# Fitting a nanobody to an acidic, aromatic site on a divalent cation tolerance protein

How does a binder grip a surface where carboxylates, aromatic rings and exposed backbone lie side by side? Polar groups need hydrogen-bond partners to replace the water they lose, while rings need close nonpolar packing. This site on the divalent cation tolerance protein from Rhodobacter poses both problems.

Target sequence: MTLSRIHTTLSDTASAKTLAEALLQARLVACAHIAPPGLSLYTWNGTAEESTEVMLWLKTTPEHAAEAVAELARRHPYDCPMILTDTVEANPAYVAWVAEQVA

Starting nanobody: QLQLVESGGGLVQAGGSLRLSCTASGFTFLMGWFRQGPGKEREFVASISGNNGRTYYADSVKGRFTISRDNAKNTLYLQMNSLKSEDTAVYYCATHKGPKGYGTEPSDYAYWGKGTRVTVSS

The two are predicted to dock like this:
Amino acid sequence: MTLSRIHTTLSDTASAKTLAEALLQARLVACAHIAPPGLSLYTWNGTAEESTEVMLWLKTTPEHAAEAVAELARRHPYDCPMILTDTVEANPAYVAWVAEQVA
Amino acid sequence: QLQLVESGGGLVQAGGSLRLSCTASGFTFLMGWFRQGPGKEREFVASISGNNGRTYYADSVKGRFTISRDNAKNTLYLQMNSLKSEDTAVYYCATHKGPKGYGTEPSDYAYWGKGTRVTVSS
Repeated sequence: MTLSRIHTTLSDTASAKTLAEALLQARLVACAHIAPPGLSLYTWNGTAEESTEVMLWLKTTPEHAAEAVAELARRHPYDCPMILTDTVEANPAYVAWVAEQVA
Repeated sequence: QLQLVESGGGLVQAGGSLRLSCTASGFTFLMGWFRQGPGKEREFVASISGNNGRTYYADSVKGRFTISRDNAKNTLYLQMNSLKSEDTAVYYCATHKGPKGYGTEPSDYAYWGKGTRVTVSS
């Protein structure tokens, strides 16, 4: 039994919650998990940079994944957000519950 | 290291127009204009995203100011029309240190120019 898992990052918990609630209301995802603030490290224009970010994890069915990603990208406050998707195995009762939320 | 250089400020009579420019020395996503008037805190004026060109304006300048950018020249513009004495300020160009696409607070921006002075005479 498989699900689609989607994750992205945002600058703070409030913006992550706003985005997650929009996708939940649209019934594109069944649930969302917002991780505690963490640190992102990267190089920007030749300079080492860091930012505080929160990870947002979303679960949906394979059938809804493309639409969920498209809506997430449309609503995302970042100019160029990271949005990653994978397919994962999950326990059948949870898969059934997820399918009910996005039906 | 990313540098932002503003130009185009000057003295203008009320009702007049000015066009400000800001040249970036490196790649940018979101860019914005802020201003600081005499005795005031730095305030948001307008922003434009790099990826999709989405614009946002402070209420005090809507309909009078137009933000735009030329990605080929790495240059941000602010067209200021119908200028008022309360528009007198030092205008600053600013950008994020990454792909973030929105923000109206100075703390949302990491790189700043030195500013260009605009004086609107009555």

All structures and binding effects here come from a computer model, so they are plausible estimates rather than measurements. Numbering is sequential along each chain, not by an antibody scheme.

At the start, binder F27 and F29 rest against target W44, and the backbones of binder L30, G50 and N51 hydrogen-bond to target D79. Binder K97 lies along target Y42, E49 and E50. Each step mutates the incumbent, the best nanobody so far.

## 1. F27W + F29V

F27W + F29V gives a predicted loss. Both phenylalanines lie against target W44, and binder F29 also meets target D79 and C80. The variant has no reliable pose. Enlarging one ring while removing the other may spoil this aromatic fit, and the starting design stays.

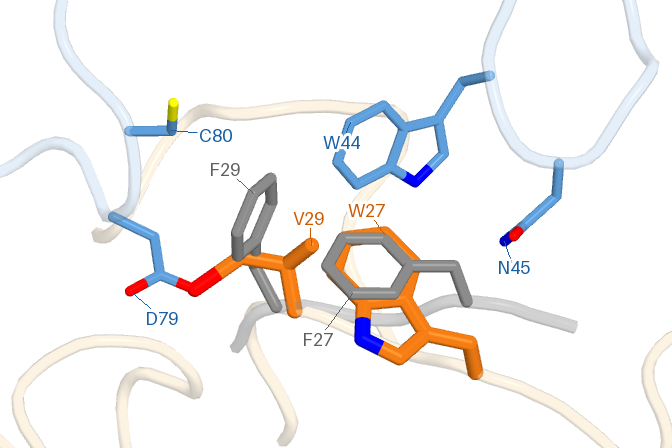
F29V and F27W near target W44, N45, D79 and C80, with old side chains gray, new ones orange and target residues blue. Each close-up shows one of several predicted models, with close polar atoms joined by dashes; only those that persist from model to model count as bonds in the text.

## 2. N52R + K100P + T104I

With N52R + K100P + T104I, predicted binding is weaker. In the incumbent, K100 leans on target Y78, while binder N52 only grazes target D79 and binder T104 has no lasting contact. The variant cannot be placed confidently, leaving the cause open, and it is dropped.

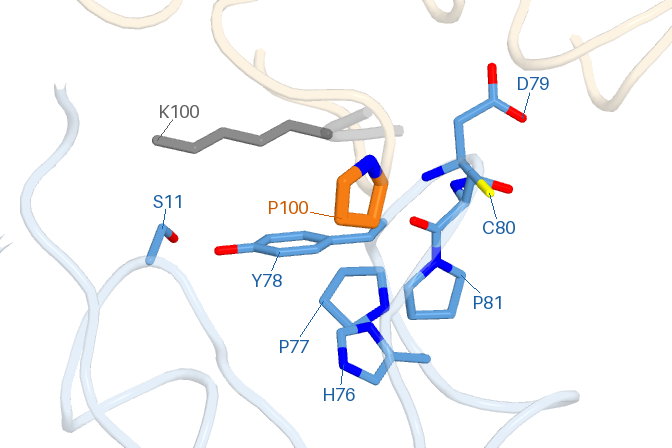
K100P beside target P77, Y78, D79 and C80.

## 3. H96I + Y102E

H96I + Y102E makes a poorer predicted binder, which is set aside. Binder H96 hardly reaches target W44, and binder Y102 bonds to target P77 backbone to backbone. Neither contact clearly needs the original side chain, and the new pose is uncertain, so contacts do not explain the loss.

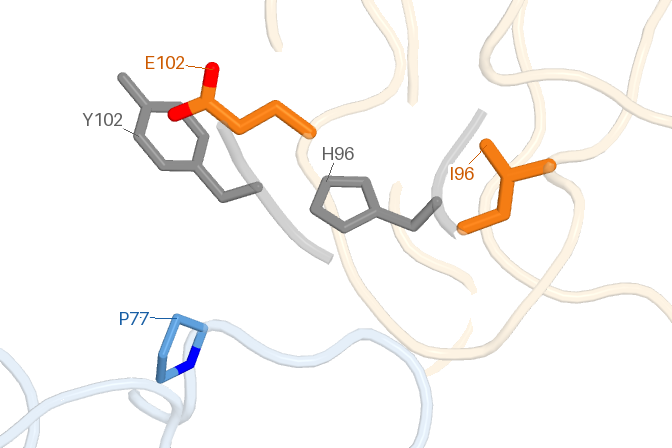
Y102E and H96I, shown with target P77.

## 4. L30Y + E105Y + P106E

The modelled interface improves with L30Y + E105Y + P106E, and all three mutations carry forward. Binder Y30 keeps leucine's backbone hydrogen bond to target D79, packs against that residue and adds a bond to the backbone of target P77. Binder Y105 hydrogen-bonds to target D12, where glutamate had no steady partner. Position 106 stays out of contact.

Elsewhere, binder R54 gains a bond to the backbone of target H76, while binder F27 and P99 each lose a backbone bond. The tyrosines plausibly help by bringing hydrogen-bond donors to an acceptor-rich surface, though no mutation is tested alone.

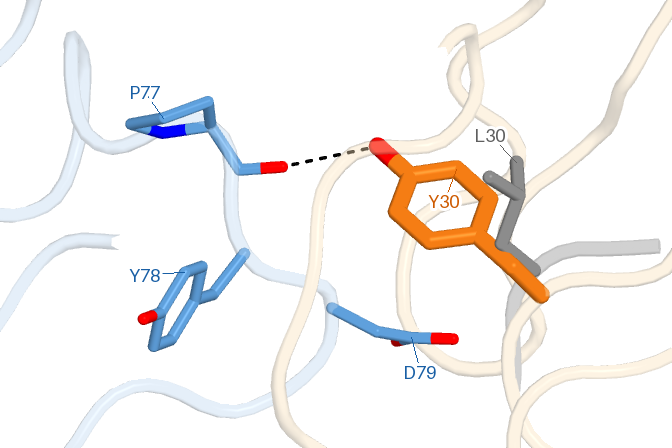
L30Y beside target P77, Y78 and D79.

## 5. N51L + N52R + Y102E

N51L + N52R + Y102E is predicted to bind more tightly and becomes the incumbent. Where N52 had no steady contact, binder R52 hydrogen-bonds to the backbones of target A73, H76 and Y78 and also engages D79. Arginine's branched donor group suits the carbonyls exposed where a helix ends.

Binder L51 gives up a side-chain bond to target D79 and adds packing against C80. Binder E102 keeps tyrosine's bond to target S15, loses one to the S11 backbone and sits near the like charge of D12. N52R and Y102E both appeared in earlier losses, so their value may depend on the surrounding mutations.

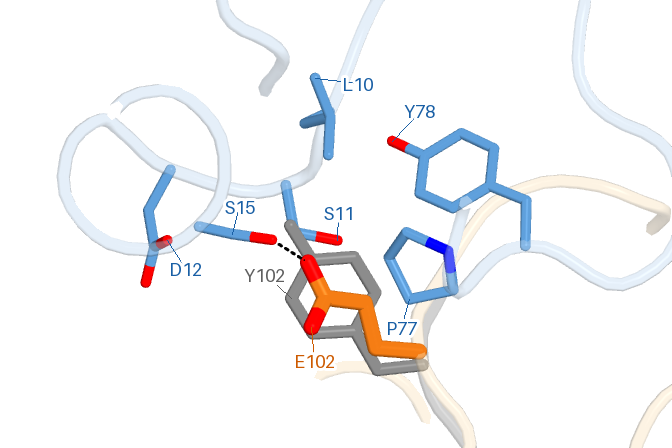
Y102E among target S11, D12, S15, P77 and Y78.

## 6. Y30H + R54Q + K100M

Y30H + R54Q + K100M brings a large predicted loss and is discarded. The shorter H30 loses the bond to the target P77 backbone, and binder Q54 loses arginine's bonds to the backbones of target R74 and H76. Binder M100 still packs against target Y42 and Y78 but cannot form lysine's salt bridge with E53. These polar links vanish together, so their costs cannot be separated.

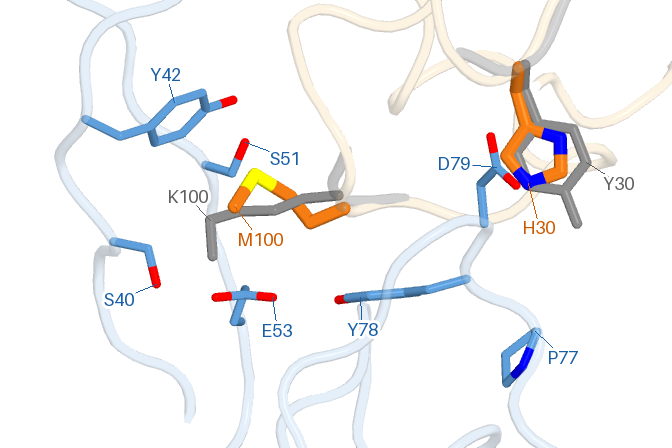
K100M and Y30H near target Y42, E53, P77, Y78 and D79.

## 7. F29V + Y30I + L51F

After F29V + Y30I + L51F, predicted binding is much weaker, and the incumbent stands. All three original side chains crowd around target D79, with binder F29 also reaching target W44. No dependable pose emerges. Removing two rings and adding one elsewhere may leave both gaps and clashes.

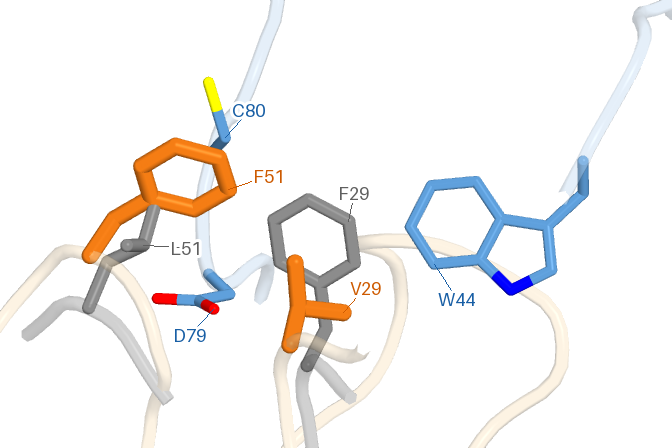
L51F and F29V beside target W44, D79 and C80.

## 8. G50P + K97D + Y105E

The modelled interface deteriorates sharply with G50P + K97D + Y105E, which is rejected. Its pose is unresolved, but the old contacts suggest reasons. Proline lacks the backbone NH that binder G50 can offer target D79. The new carboxylates replace side chains lying against target E49 and D12, inviting repulsion.

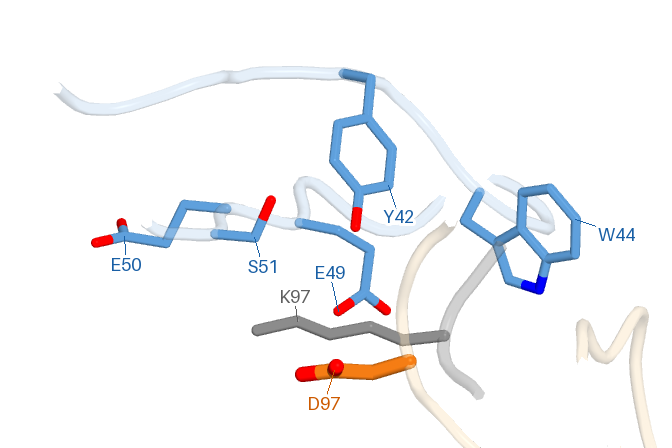
K97D near target Y42, W44, E49 and E50.

## 9. Y30W + R54Y + K97S

Y30W + R54Y + K97S is predicted to bind more weakly and is not kept. Binder W30 retains the bond to target P77 but loses packing against Y78. Binder Y54 holds the backbone of target R74 but not H76. Binder S97 gains a side-chain bond to target Y42 and loses the one to the E50 backbone. Each replacement seems to do only part of its predecessor's job.

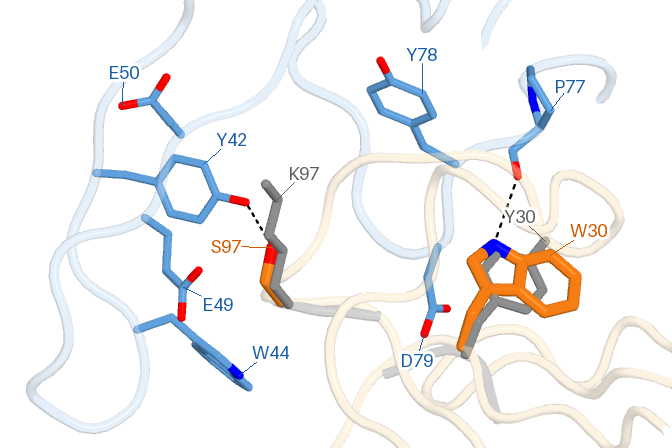
K97S and Y30W with target Y42, E49, E50, P77 and Y78.

## 10. Y30L + E102Y + Y105E

Y30L + E102Y + Y105E, restoring three starting residues, is a far poorer predicted binder. Binder L30 loses tyrosine's hold on target P77, Y78 and D79, and binder E105 loses target S11 and D12. Binder Y102 bonds to target S11 instead of S15. A new salt bridge between binder K97 and target E49 apparently cannot compensate, and the incumbent remains.

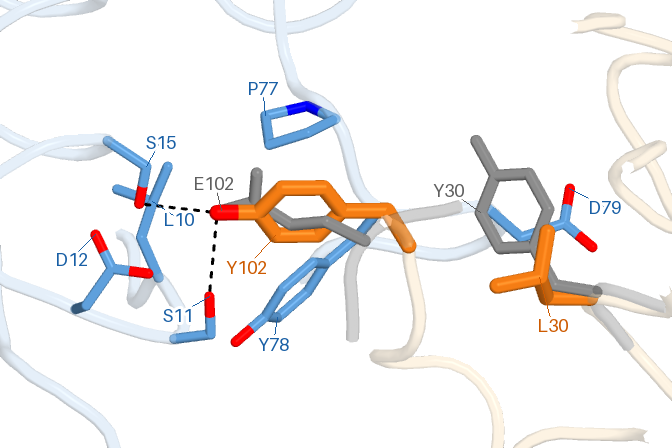
E102Y and Y30L near target S11, S15, P77, Y78 and D79.

## 11. K97D + Y105E

K97D + Y105E produces a large predicted loss and is dropped. This repeats step 8 without G50P, so the two acidic mutations suffice for a severe setback. With no trustworthy pose, repulsion from target E49 and D12 remains an inference, as does the cost of removing the old hydrogen-bond donors.

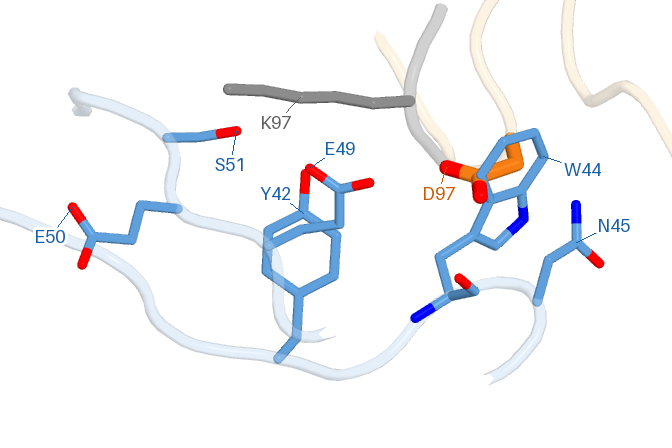
K97D beside target Y42, E49, E50 and S51.

## 12. S49G + R52Q + G98V

S49G + R52Q + G98V is predicted to bind far more weakly, leaving the incumbent in place. Binder S49 touches target D79, and binder G98 skims target W44. The variant finds no convincing placement. Glutamine probably cannot reproduce arginine's bonds to target A73, H76 and Y78, and valine may strain a loop shaped around glycine.

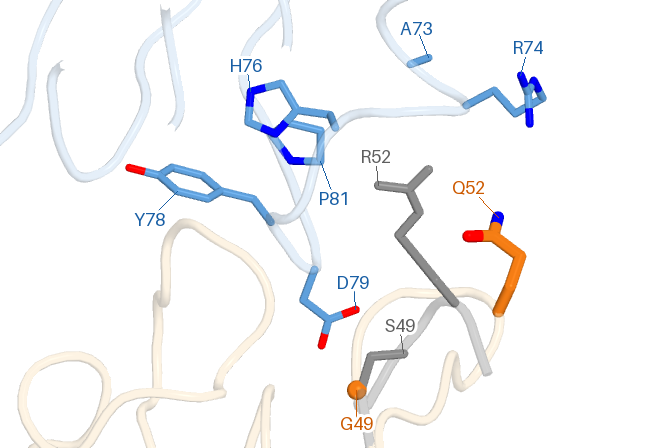
R52Q and S49G near target A73, H76, Y78 and D79.

## 13. G50K + D108G

With G50K + D108G the modelled interface deteriorates, and neither mutation is kept. Binder K50 preserves glycine's backbone bond to target D79, but its charge gains no salt bridge. Binder G108 loses aspartate's bond to target S11. Binder R52 also loses its backbone bond to target D79, suggesting a disturbed loop.

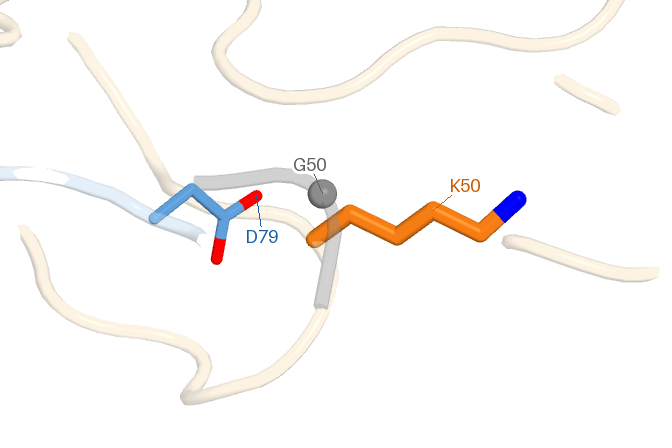
G50K beside target D79.

## 14. F29R + L51K + E102T

Predicted binding is far weaker for F29R + L51K + E102T, which is set aside. Binder F29 and L51 cover target D79 and C80, while binder E102 bonds to target S15. The new pose is uncertain. Positive charges might seem attractive beside an aspartate, but here they replace nonpolar packing that may matter more.

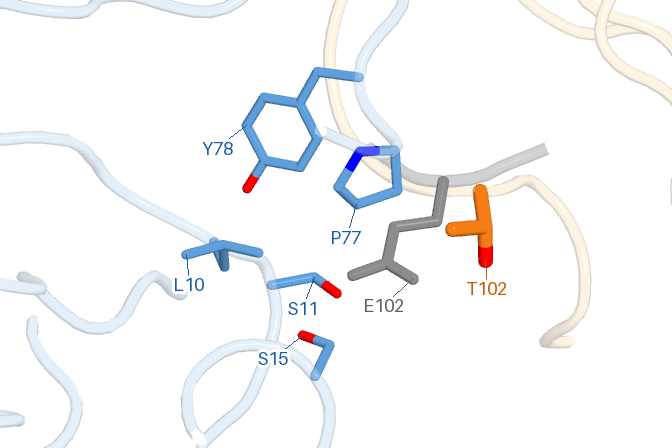
E102T among target S11, S15, P77 and Y78.

## 15. F27S + S49M + K100S

F27S + S49M + K100S makes a much poorer predicted binder and is discarded. No reliable pose is available. Serine is probably too short to replace binder K100 against target Y42, E53 and Y78, and methionine may crowd target D79. Binder F27 only brushes target W44 and N45, so its share is unclear.

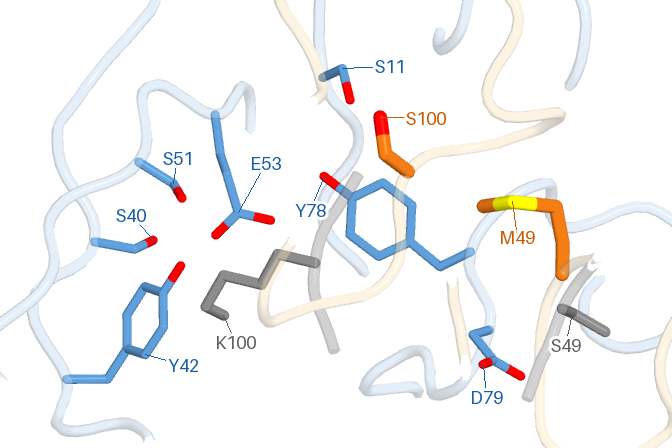
K100S and S49M near target Y42, E53, Y78 and D79.

## 16. H96I + K100P

H96I + K100P yields a predicted gain and becomes the incumbent. Binder I96, like histidine, scarcely meets target W44. Binder P100 still packs against target Y42, E53 and Y78, but gives up the E53 salt bridge and contact with target S40. Elsewhere, binder L2 reaches target N45, binder E102 is no longer close to target D12, and binder D108 loses its bond to target S11.

Proline may stiffen the loop in a suitable shape. However, both mutations belonged to losing combinations in steps 2 and 3, so any benefit may depend on context, and neither earns sole credit.

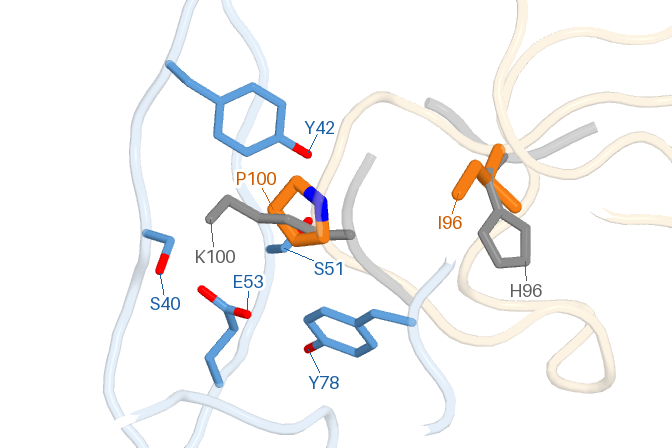
K100P and H96I with target S40, Y42, E53 and Y78.

## 17. R52V + K97Y + G98F

R52V + K97Y + G98F causes a large predicted loss, and the incumbent holds. The variant cannot be positioned with confidence. Valine has no side-chain donors for the target backbone around H76, and two new rings may fit poorly where binder K97 and G98 approach target Y42.

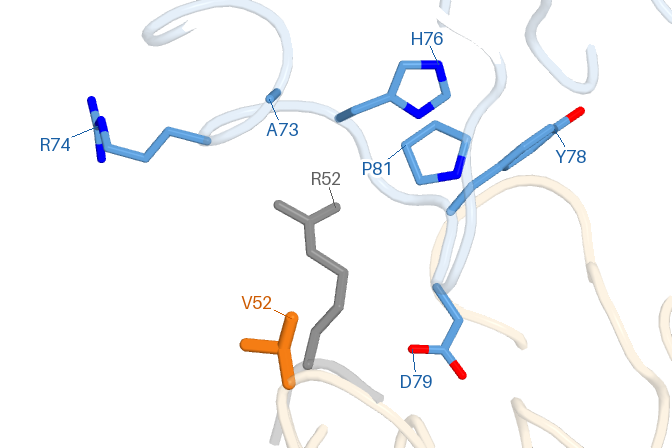
R52V near target A73, H76, Y78 and D79.

## 18. Y30L + R52N + E102Y

Y30L + R52N + E102Y is predicted to bind much more weakly and is rejected. Binder Y30, R52 and E102 all contact the target stretch from P77 to D79. Although the new pose is unresolved, restoring the starting residues plausibly loosens that shared grip.

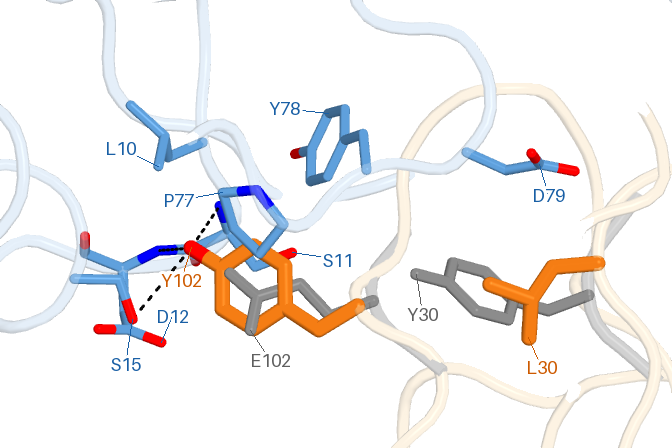
E102Y and Y30L beside target S11, S15, P77, Y78 and D79.

## 19. R52I + R54W + E102L

The modelled interface deteriorates greatly with R52I + R54W + E102L, which is not carried forward. The binder's two arginines bond to the target backbone at A73, R74, H76 and Y78, and its glutamate to target S15. No credible pose results. These largely nonpolar replacements probably leave those polar groups without partners.

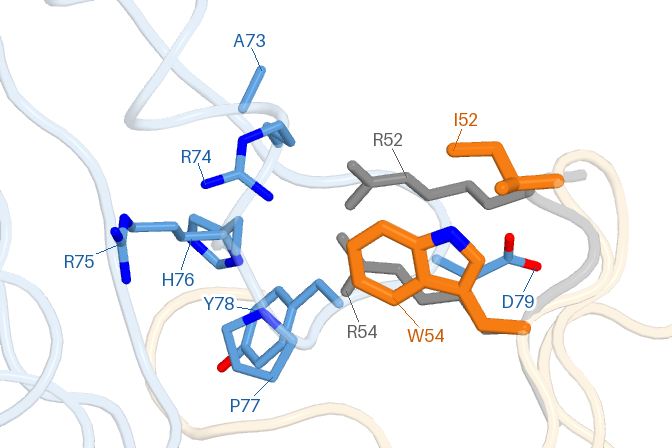
R52I and R54W near target A73, R74, H76 and Y78.

## The resulting design

The best design comes from step 16 and carries L30Y + N51L + N52R + H96I + K100P + Y102E + E105Y + P106E. It is a far better predicted binder than the start, with a moderately confident modelled interface.

Final sequence: QLQLVESGGGLVQAGGSLRLSCTASGFTFYMGWFRQGPGKEREFVASISGLRGRTYYADSVKGRFTISRDNAKNTLYLQMNSLKSEDTAVYYCATIKGPPGEGTYESDYAYWGKGTRVTVSS

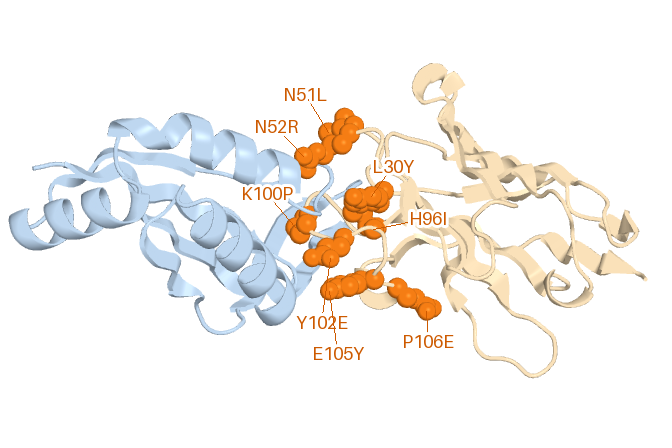
The whole final complex, with the target pale blue, the binder pale orange and side chains that differ from the start as orange spheres.

## What this target wants

Because mutations always come in groups here, preferences at single positions are inferences. The predictions favor long hydrogen-bond donors facing the target backbone from A73 to Y78: arginine at binder positions 52 and 54, and tyrosine at 30. Target D79 is held by the backbone of binder residues 50 to 52, with nonpolar F29 and L51 alongside. Binder F27, F29 and Y111 supply rings against target W44.

In the binder's long third loop, the predictions favor lysine at 97 beside target E49 and E50, and, in this background, proline at 100 against target Y42 and Y78. Binder E102 and Y105 combine packing and hydrogen bonds around target S11, D12 and S15.

They disfavor acidic residues together at binder positions 97 and 105, and combinations that remove R52 or replace the rings at 29 and 30. Simply adding positive charge near target D79 brings no predicted gain either: the favored arginines are those whose donors reach the target's backbone.